Researcher: An arginine stands on a helix of our target, the Pcc1-like subunit of the KEOPS complex from Halobacteria, among hydrophobic residues and near a strand. The binder is a nanobody, numbered sequentially along its chain.

The target sequence is MARAHDAVLSFSFEDERRARIVERSVRPEVGQIAGDRTTASLDREGETVTVTVSADDLVALRAGINTWSTLVSVGERADAVATGRY

The starting nanobody is QVQLVESGGGLVQPGGSLRLSCAASGFTFSDYWVGWFRQDPGKEREFVAALLRSHSVEAYADSVKGRFTISRDNAKNTLYLQMNNPKPEDTAVYYCAREKDLDPDDFDFDFDYWGQGTQVTVSS

Modelled complex:
């Protein structure tokens, strides 16, 4: 059964390699972060990583959007440090 | 003072297009989450689309992904929702909203400023 609310978050990276690295960094969290009021799924096509959050209400949806955008940001920063790109 | 004024609503045919505008004053869009919501009479308000504060992240309800596009013009301090290929189920009052200030002293998680709404009707 679909939950009452969903959001599709799209994260665009400068190239496919960056997107793949970030995807691999955050994929383990998919099952760990999902709770009674939210679920999430993760996908990557080319240089875009997509997270779909489903939630029972708007409060839970907003919390899920914040959590996943933060997770992806952390993964992106970790990659930048590891490669010395900045 | 913070104000949000929606415009651009009206009647549209299925498969057509319509662009909604939200003129903002009293704050800078890039400092806040801003987004679009919609509501049918007697029902709960539902999420449509948002721009996160970092500007490169767009969020869409799955039901509108690929058909609607959120954007902004920082020079005009205006948020847009481009509605392509609308369907009868997209009929609703559309609201523009800004997230509540995330100051550590205030933590309610609702959006704290809303426009008056603009009616979109998709004929069947």
């Amino acid at each position: 059964m679909a939950r009452a609310h969903d959001a599709v978050l799209s994260f665009s990276f400068e190239d496919e390699r960056r997107a793949r690295i970030v995807e691999r960094s955050v994929r383990p969290e998919v099952g760990q972060i999902a709770g009674d009021r939210t679920t999430a799924s993760l996908d990557r096509e080319g240089e875009t990583v997509t997270v779909t959050v489903s939630a029972d209400d708007l409060v839970a949806l907003r919390a899920g959007i914040n959590t996943w955008s933060t997770l992806v940001s952390v993964g992106e920063r970790a990659d930048a440090v590891a490669t010395g790109r900045y | 003072q913070v104000q949000l004024v929606e415009s651009g609503g009206g009647l549209v045919q299925p498969g057509g297009s319509l662009r909604l505008s939200c003129a903002a004053s009293g704050f800078t869009f890039s400092d806040y989450w801003v987004g679009w919501f919609r509501q049918d009479p007697g029902k709960e308000r539902e999420f449509v689309a948002a721009l996160l504060r970092s500007h490169s992240v767009e969020a869409y309800a799955d039901s509108v992904k690929g058909r609607f596009t959120i954007s902004r013009d920082n020079a005009k301090n205006t948020l847009y929702l481009q509605m392509n290929n609308p369907k009868p189920e997209d009929t609703a009052v559309y609201y523009c909203a800004r997230e509540k200030d995330l100051d550590p002293d205030d933590f309610d998680f609702d959006f704290d400023y809303w426009g008056q709404g603009t009616q979109v009707t998709v004929s069947s």

How do they meet?

Modeller: The structures and the direction of each binding change are computed, with no measurement to confirm them. That arginine, Arg62, forms a salt bridge with the binder's Glu99. The binder's Phe37 and Phe47 cover the target's Leu58 and Leu61, while CDR2 and the adjoining framework pair with the target strand at Val8 and Ser10. Each mutant is compared with the parent sequence, the best design so far.

Researcher: Take L102W with F109I, in CDR3. Both original residues only graze the target's Arg62.

Modeller: The pair is predicted to be very harmful, and no reliable pose emerges. Such faint contacts don't explain the loss, and either edit could be responsible.

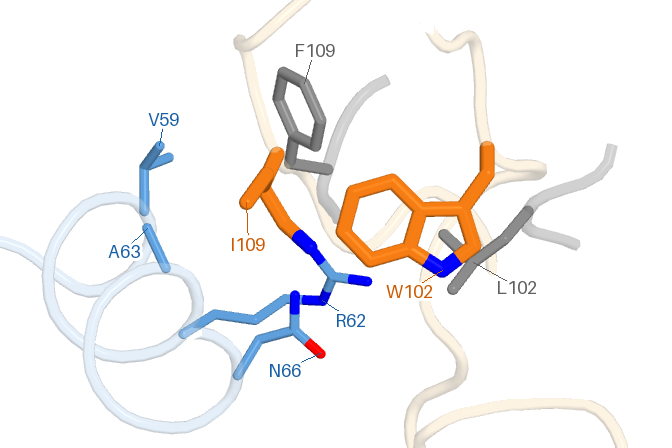
L102W and F109I near target Val59, Arg62, Ala63 and Asn66, with old side chains gray, new ones orange and target residues blue. Only one of the repeated predictions is pictured each time, with dashes for its possible hydrogen bonds; some don't hold up in repeat predictions, and the text doesn't count them.

Researcher: What about E99K, at the CDR3 glutamate that pairs with the target's Arg62?

Modeller: It ranks far lower, without a dependable binding pose. Lysine probably brings a repelling positive charge up against the arginine.

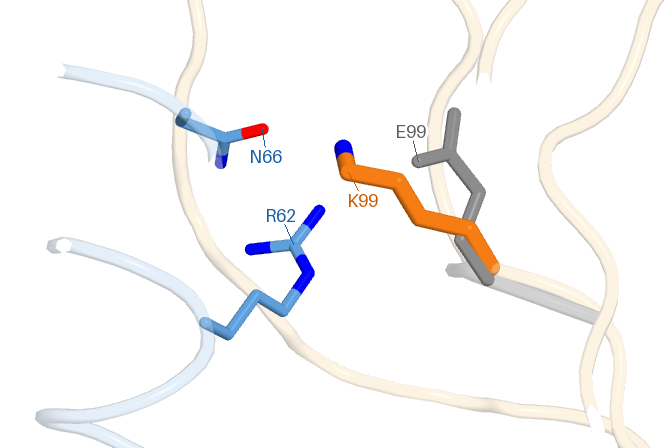
E99K laid onto the earlier pose, with target Arg62 and Asn66.

Researcher: And A59I? The binder's Ala59, in CDR2, rests on the target's Leu9.

Modeller: The modelled interface deteriorates sharply, leaving no trustworthy pose. The space beside the paired strands may be too tight for a larger side chain.

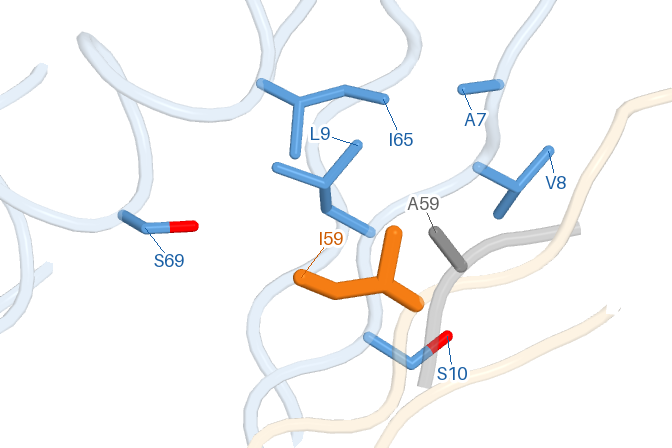
A59I beside target Val8, Leu9, Ser10 and Ile65.

Researcher: F109K replaces the phenylalanine that brushes the target's Arg62.

Modeller: This is predicted to be helpful, and it becomes the parent sequence. Lys109 only skims the target's Val59, but the binder's Trp33 now lies against Arg62 and hydrogen-bonds to Asn66, while its Glu58 loses the backbone bond to Ser10. The benefit looks indirect: a polar residue here may let the loop settle differently.

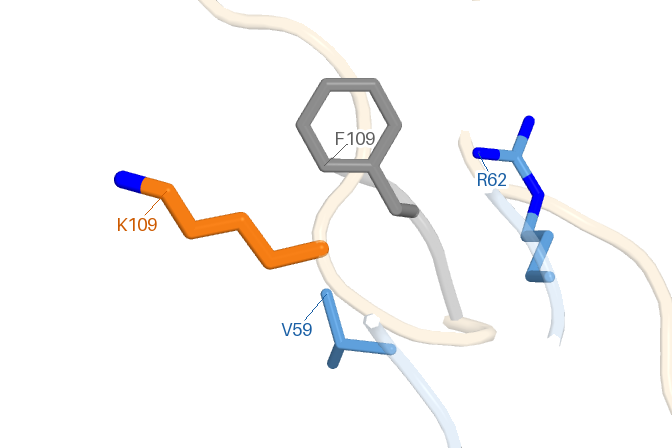
F109K near target Val59 and Arg62.

Researcher: Consider W33F with K109Q. Trp33, in CDR1, touches the target's Arg62 and Ile65 and bonds to Asn66; Lys109 skims its Val59.

Modeller: Together they are predicted to be harmless, with no clear gain, so the parent stays. Phe33 contacts all three of tryptophan's partners without the hydrogen bond, and the Gln109 backbone bonds to Arg62. Keeping an aromatic face may suffice here, or the edits may offset each other.

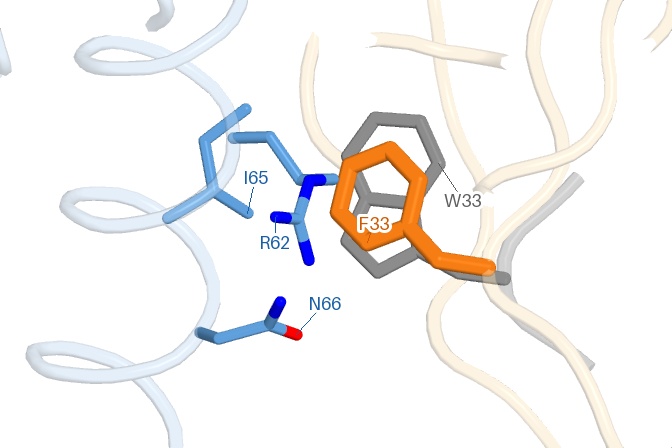
W33F with target Arg62, Ile65 and Asn66.

Researcher: What if that tryptophan changes by W33N, alongside D110M? Asp110, in CDR3, leans on the target's Val59.

Modeller: The mutant ranks lower. Asn33 has no lasting contact, Met110 hardly reaches the target's Arg62, and the binder's Glu99 stops packing against it. A new bond from the binder's His55 to the target's Glu76 and the restored Ser10 pairing don't compensate. Losing the broad ring is a plausible cause, though not an isolated one.

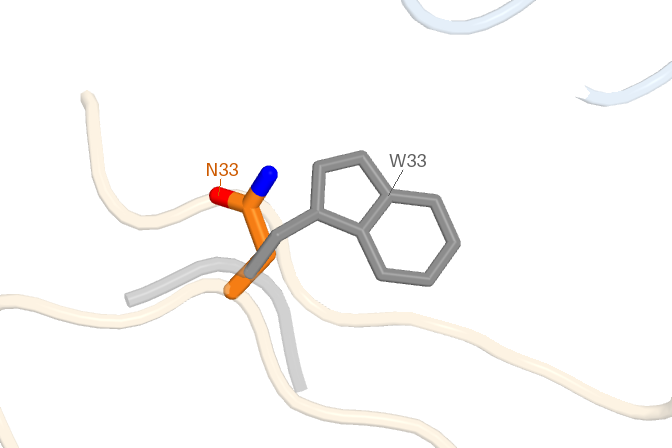
W33N, with the old binder laid onto the new pose and no target residue near enough to draw.

Researcher: In CDR2, how do V57W and A59L fare? Val57 touches the target's Phe11, and Ala59 its Leu9 and Ile65.

Modeller: They rank far lower, and no convincing pose is found. Both add bulk, and the result fits the crowding suspected with A59I, although the tryptophan could contribute too.

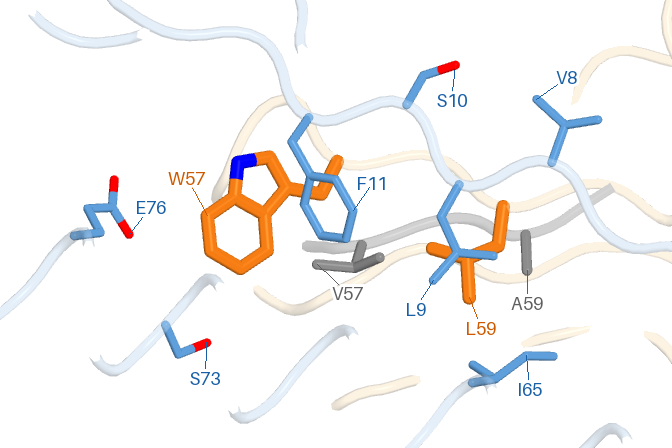
V57W and A59L near target Leu9, Phe11 and Ile65.

Researcher: Then V57T with E99A. Val57 sits on the target's Phe11, and Glu99 both packs against Arg62 and forms the salt bridge.

Modeller: The modelled interface improves, and both edits carry forward. Thr57 touches the target's Leu9 as well as Phe11, and Ala99 still meets Arg62. The binder's Asp101 gains a hydrogen bond to Asn66, and its Phe107 a backbone bond to Arg62 and contact with Ala63, though Trp33 leaves Ile65. The salt bridge is therefore dispensable in this combination. Alanine may make room for CDR3 without lysine's repulsion, but the credit can't be divided.

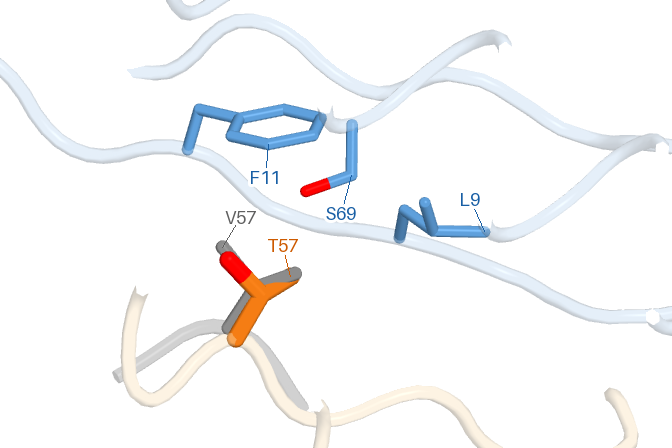
V57T with target Leu9, Phe11 and Ser69.

Researcher: How about W33E and D108Q? Trp33 now contacts the target's Arg62 and Asn66, while Asp108 in CDR3 lightly touches Val59, Arg62 and Ala63.

Modeller: The combination is predicted to be strongly harmful. The binder's Glu33 and Asp110 both form salt bridges with Arg62, yet Gln108 holds no contact, Asp101 loses Asn66, Asp110 leaves Val59 and Phe111 leaves Leu58. Charge pairing apparently cannot replace the lost packing and hydrogen bonds.

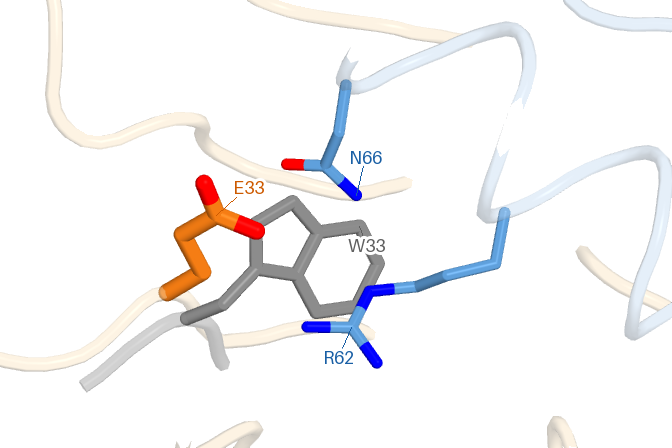
W33E near target Arg62 and Asn66, with the old binder laid onto the new pose.

Researcher: F107H and F111L both alter CDR3 rings. Phe107 bonds to the target's Arg62 through its backbone and touches Ala63 and Asn66; Phe111 covers Leu58, Val59 and Arg62.

Modeller: That mutant ranks lower. Neither replacement stays in contact, and the binder's Asp101 loses its bond to Asn66. One or both phenylalanines probably seat the loop on the helix.

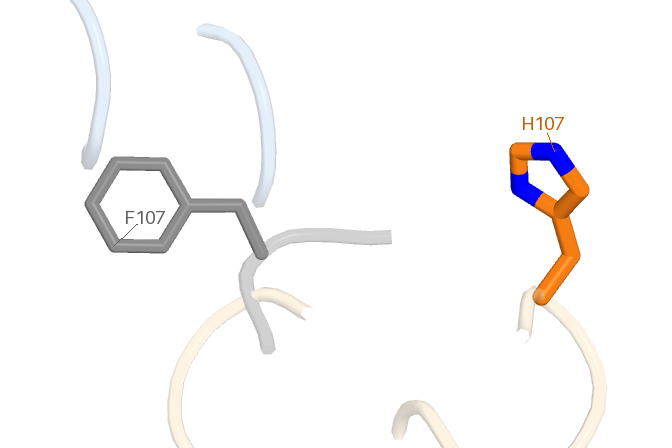
F107H, with the old binder laid onto the new pose and no target residue within drawing range.

Researcher: What do L52V and H55T do in CDR2? Leu52 lies on the target's Ile65, and His55 has no stable partner.

Modeller: The pair ranks higher and enters the parent sequence. Val52 contacts the target's Ser69, Thr55 hydrogen-bonds to it, and Thr57 joins them, while the binder's Asp110 comes off Val59. Shorter side chains, one offering a hydroxyl, seem to fit around this small polar residue.

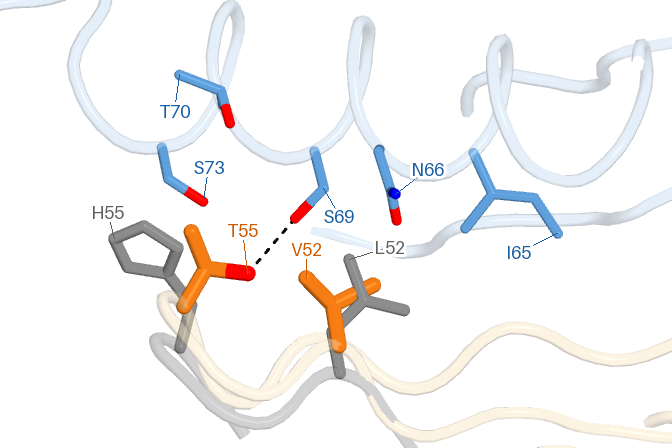
L52V and H55T near target Ile65, Asn66 and Ser69.

Researcher: Suppose we combine W33Y and K109Q. Trp33 still holds the target's Arg62 and Asn66, and the Lys109 backbone now bonds to Arg62.

Modeller: The modelled interface deteriorates greatly. Tyr33 touches Arg62 and Ile65 but makes no bond to Asn66, and Gln109 barely reaches the target. The binder's Asp106 and Phe107 lose their backbone bonds to Arg62 too, suggesting a displaced CDR3. This pair alone can't show which edit is responsible.

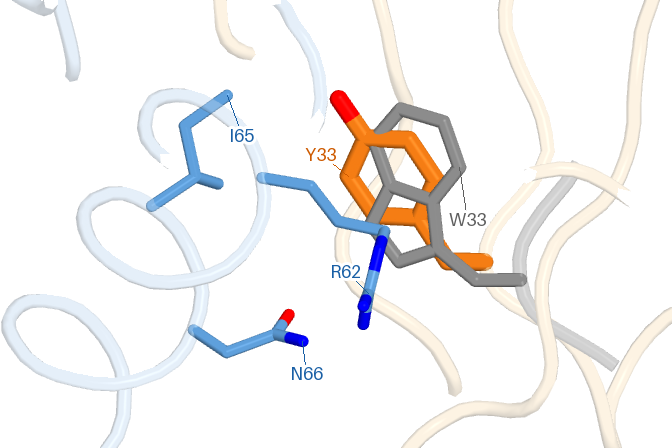
W33Y with target Arg62, Ile65 and Asn66.

Researcher: And K109Q with D110G? Next to Lys109 and its backbone bond, Asp110 just brushes the target's Val59 and Arg62.

Modeller: These are predicted to be harmful. Gln109 loses steady contact and Gly110 only grazes Val59. The binder's Lys100 gains a backbone bond to Arg62, but Asp106 and Phe107 lose theirs. Glycine's flexibility may loosen the loop.

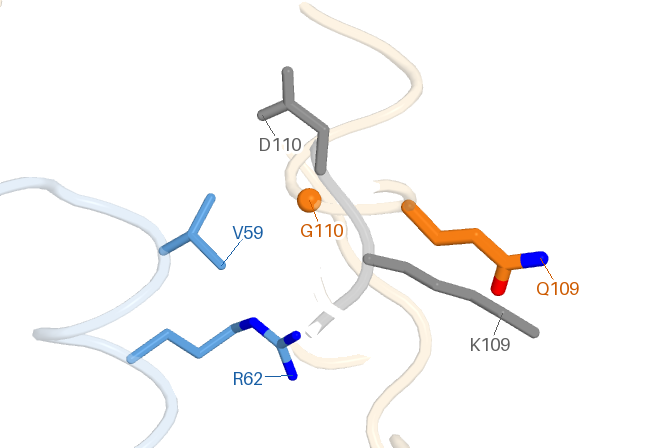
K109Q and D110G near target Val59 and Arg62.

Researcher: Take W33F with F111L. Trp33 meets the target's Arg62 and Asn66, and Phe111 spans Leu58, Val59 and Arg62.

Modeller: It ranks lower than the parent. Phe33 packs against Arg62 and Ile65, while Leu111 keeps only a trace of contact with Leu58. The binder's Asp106 and Phe107 release Arg62, and Thr57 stops packing on Ser69. Since W33F was tolerated in an earlier pairing and both F111L mutants fall, I suspect the leucine, although the parent has changed.

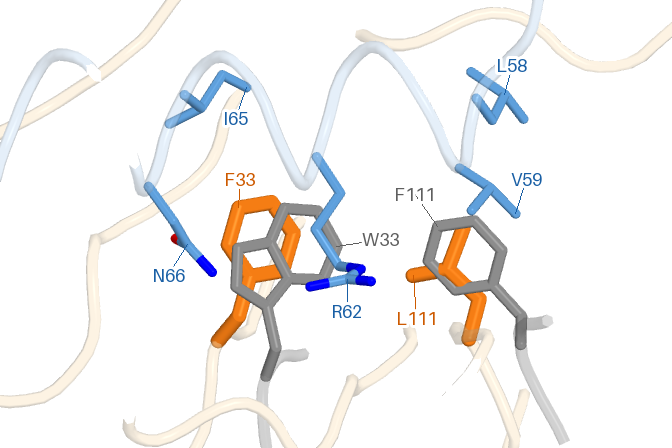
W33F and F111L with target Leu58, Val59, Arg62, Ile65 and Asn66.

Researcher: What does K109Q do alone, given that Lys109 bonds to the target's Arg62 through its backbone?

Modeller: It is predicted to be harmless, ranking about level, and lysine is kept. Gln109 makes the same bond, so the positive charge seems unnecessary. That points to W33Y and D110G as the likelier culprits in their pairings with it.

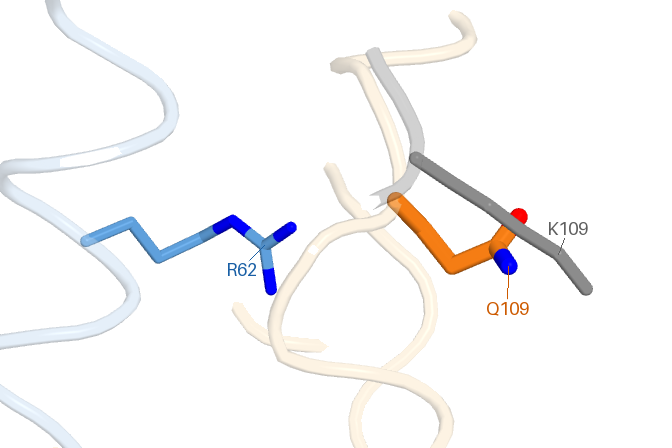
K109Q beside target Arg62.

Researcher: How about F107W with F111E? Phe107 has its backbone bond to the target's Arg62, and Phe111 covers Leu58, Val59 and Arg62.

Modeller: The modelled interface deteriorates markedly. Trp107 packs on Val59 and Arg62, but Glu111 finds no stable contact. The binder's Asp112 gains a salt bridge to Arg62, while Asp101 and Lys109 lose their hydrogen bonds. A carboxylate likely suits the hydrophobic patch poorly, though the larger ring may share the blame.

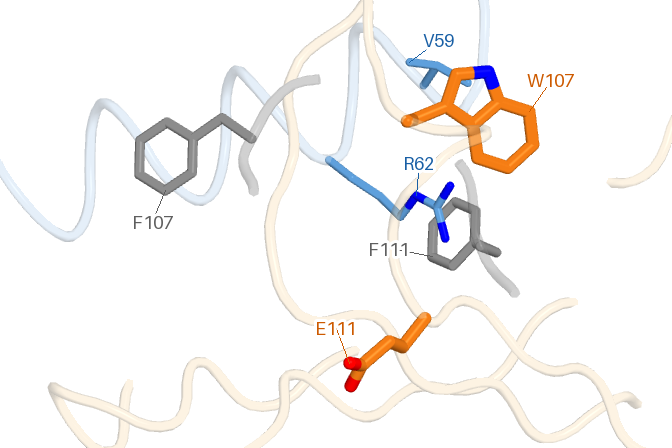
F107W and F111E near target Val59 and Arg62, with the old binder laid onto the new pose.

Researcher: And W33Y by itself, replacing the tryptophan that rests on the target's Arg62 and bonds to Asn66?

Modeller: This single edit is predicted to be very harmful. Tyr33 touches both residues without the hydrogen bond; the binder's Asp101 also loses its bond to Asn66, and Phe111 leaves Val59. Phenylalanine lacks tryptophan's bond too and does better in its pairings, so tyrosine's hydroxyl may itself fit badly.

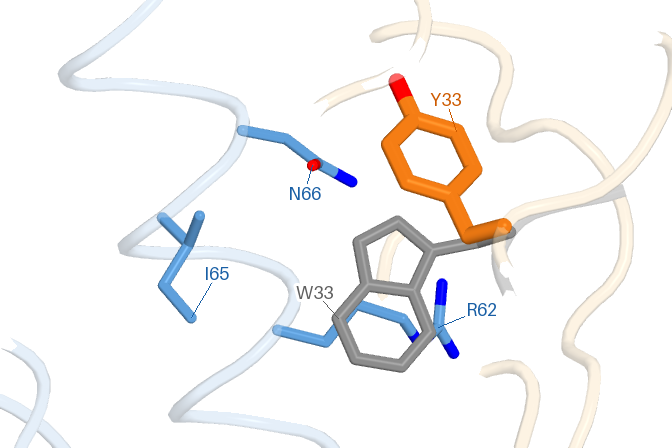
W33Y near target Arg62, Ile65 and Asn66.

Researcher: Consider D106N and D110N in CDR3. The Asp106 backbone bonds to the target's Arg62, and Asp110 lightly touches Val59 and Arg62.

Modeller: They rank much lower. Asn110 packs on Val59, but Asn106 loses contact, and the binder's Asp101 and Phe107 lose their bonds to Asn66 and Arg62. The negative charges may shape the loop or draw it toward the arginine.

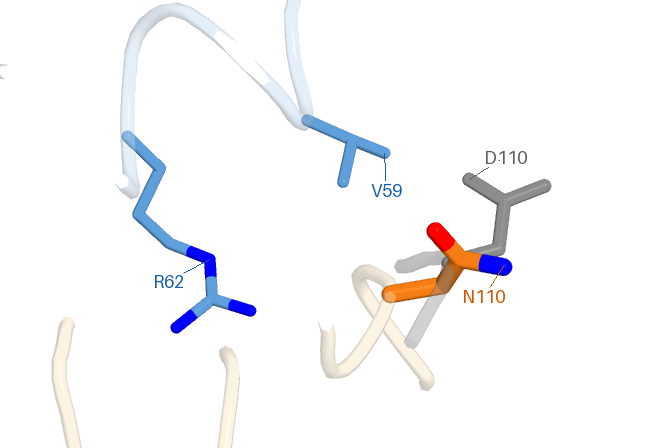
D110N with target Val59 and Arg62.

Researcher: Which design comes out best overall?

Modeller: The one carrying L52V, H55T, V57T, E99A and F109K. It ranks far higher than the start, with a confidently predicted interface.

Its sequence is QVQLVESGGGLVQPGGSLRLSCAASGFTFSDYWVGWFRQDPGKEREFVAALVRSTSTEAYADSVKGRFTISRDNAKNTLYLQMNNPKPEDTAVYYCARAKDLDPDDFDKDFDYWGQGTQVTVSS

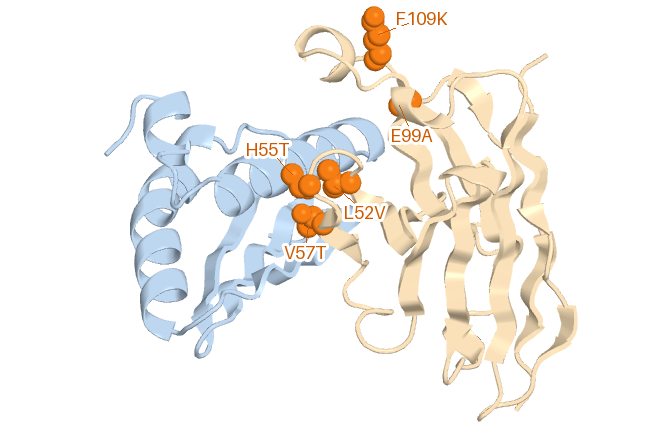
The final complex, with the target pale blue, the binder pale orange and changed side chains as orange spheres.

Researcher: So what does this target want from a binder?

Modeller: The predictions favor enclosing the target's Arg62 with the binder's Trp33, Ala99 and Phe111, plus backbone bonds from Asp106, Phe107 and Lys109. Trp33 and Asp101 supply hydrogen bonds to the target's Asn66, and Phe111 covers its Leu58 and Val59. Position 109 accepts lysine or glutamine.

In CDR2 they favor compact side chains: Val52, Thr55 and Thr57 around the target's Ser69, and Ala59 against its Leu9 and Ile65. The framework's Phe37 and Phe47 cover the target's leucines, and Tyr60 pairs with its Val8, though these positions are untested.

Avoid lysine at binder position 99, bulk at 59 and tyrosine at 33. With less certainty, because the edits come in pairs, avoid small polar or acidic residues at 33, replacing Phe107 or Phe111, and removing the CDR3 aspartates. Extra salt bridges to Arg62 are not predicted to make up for lost packing around it.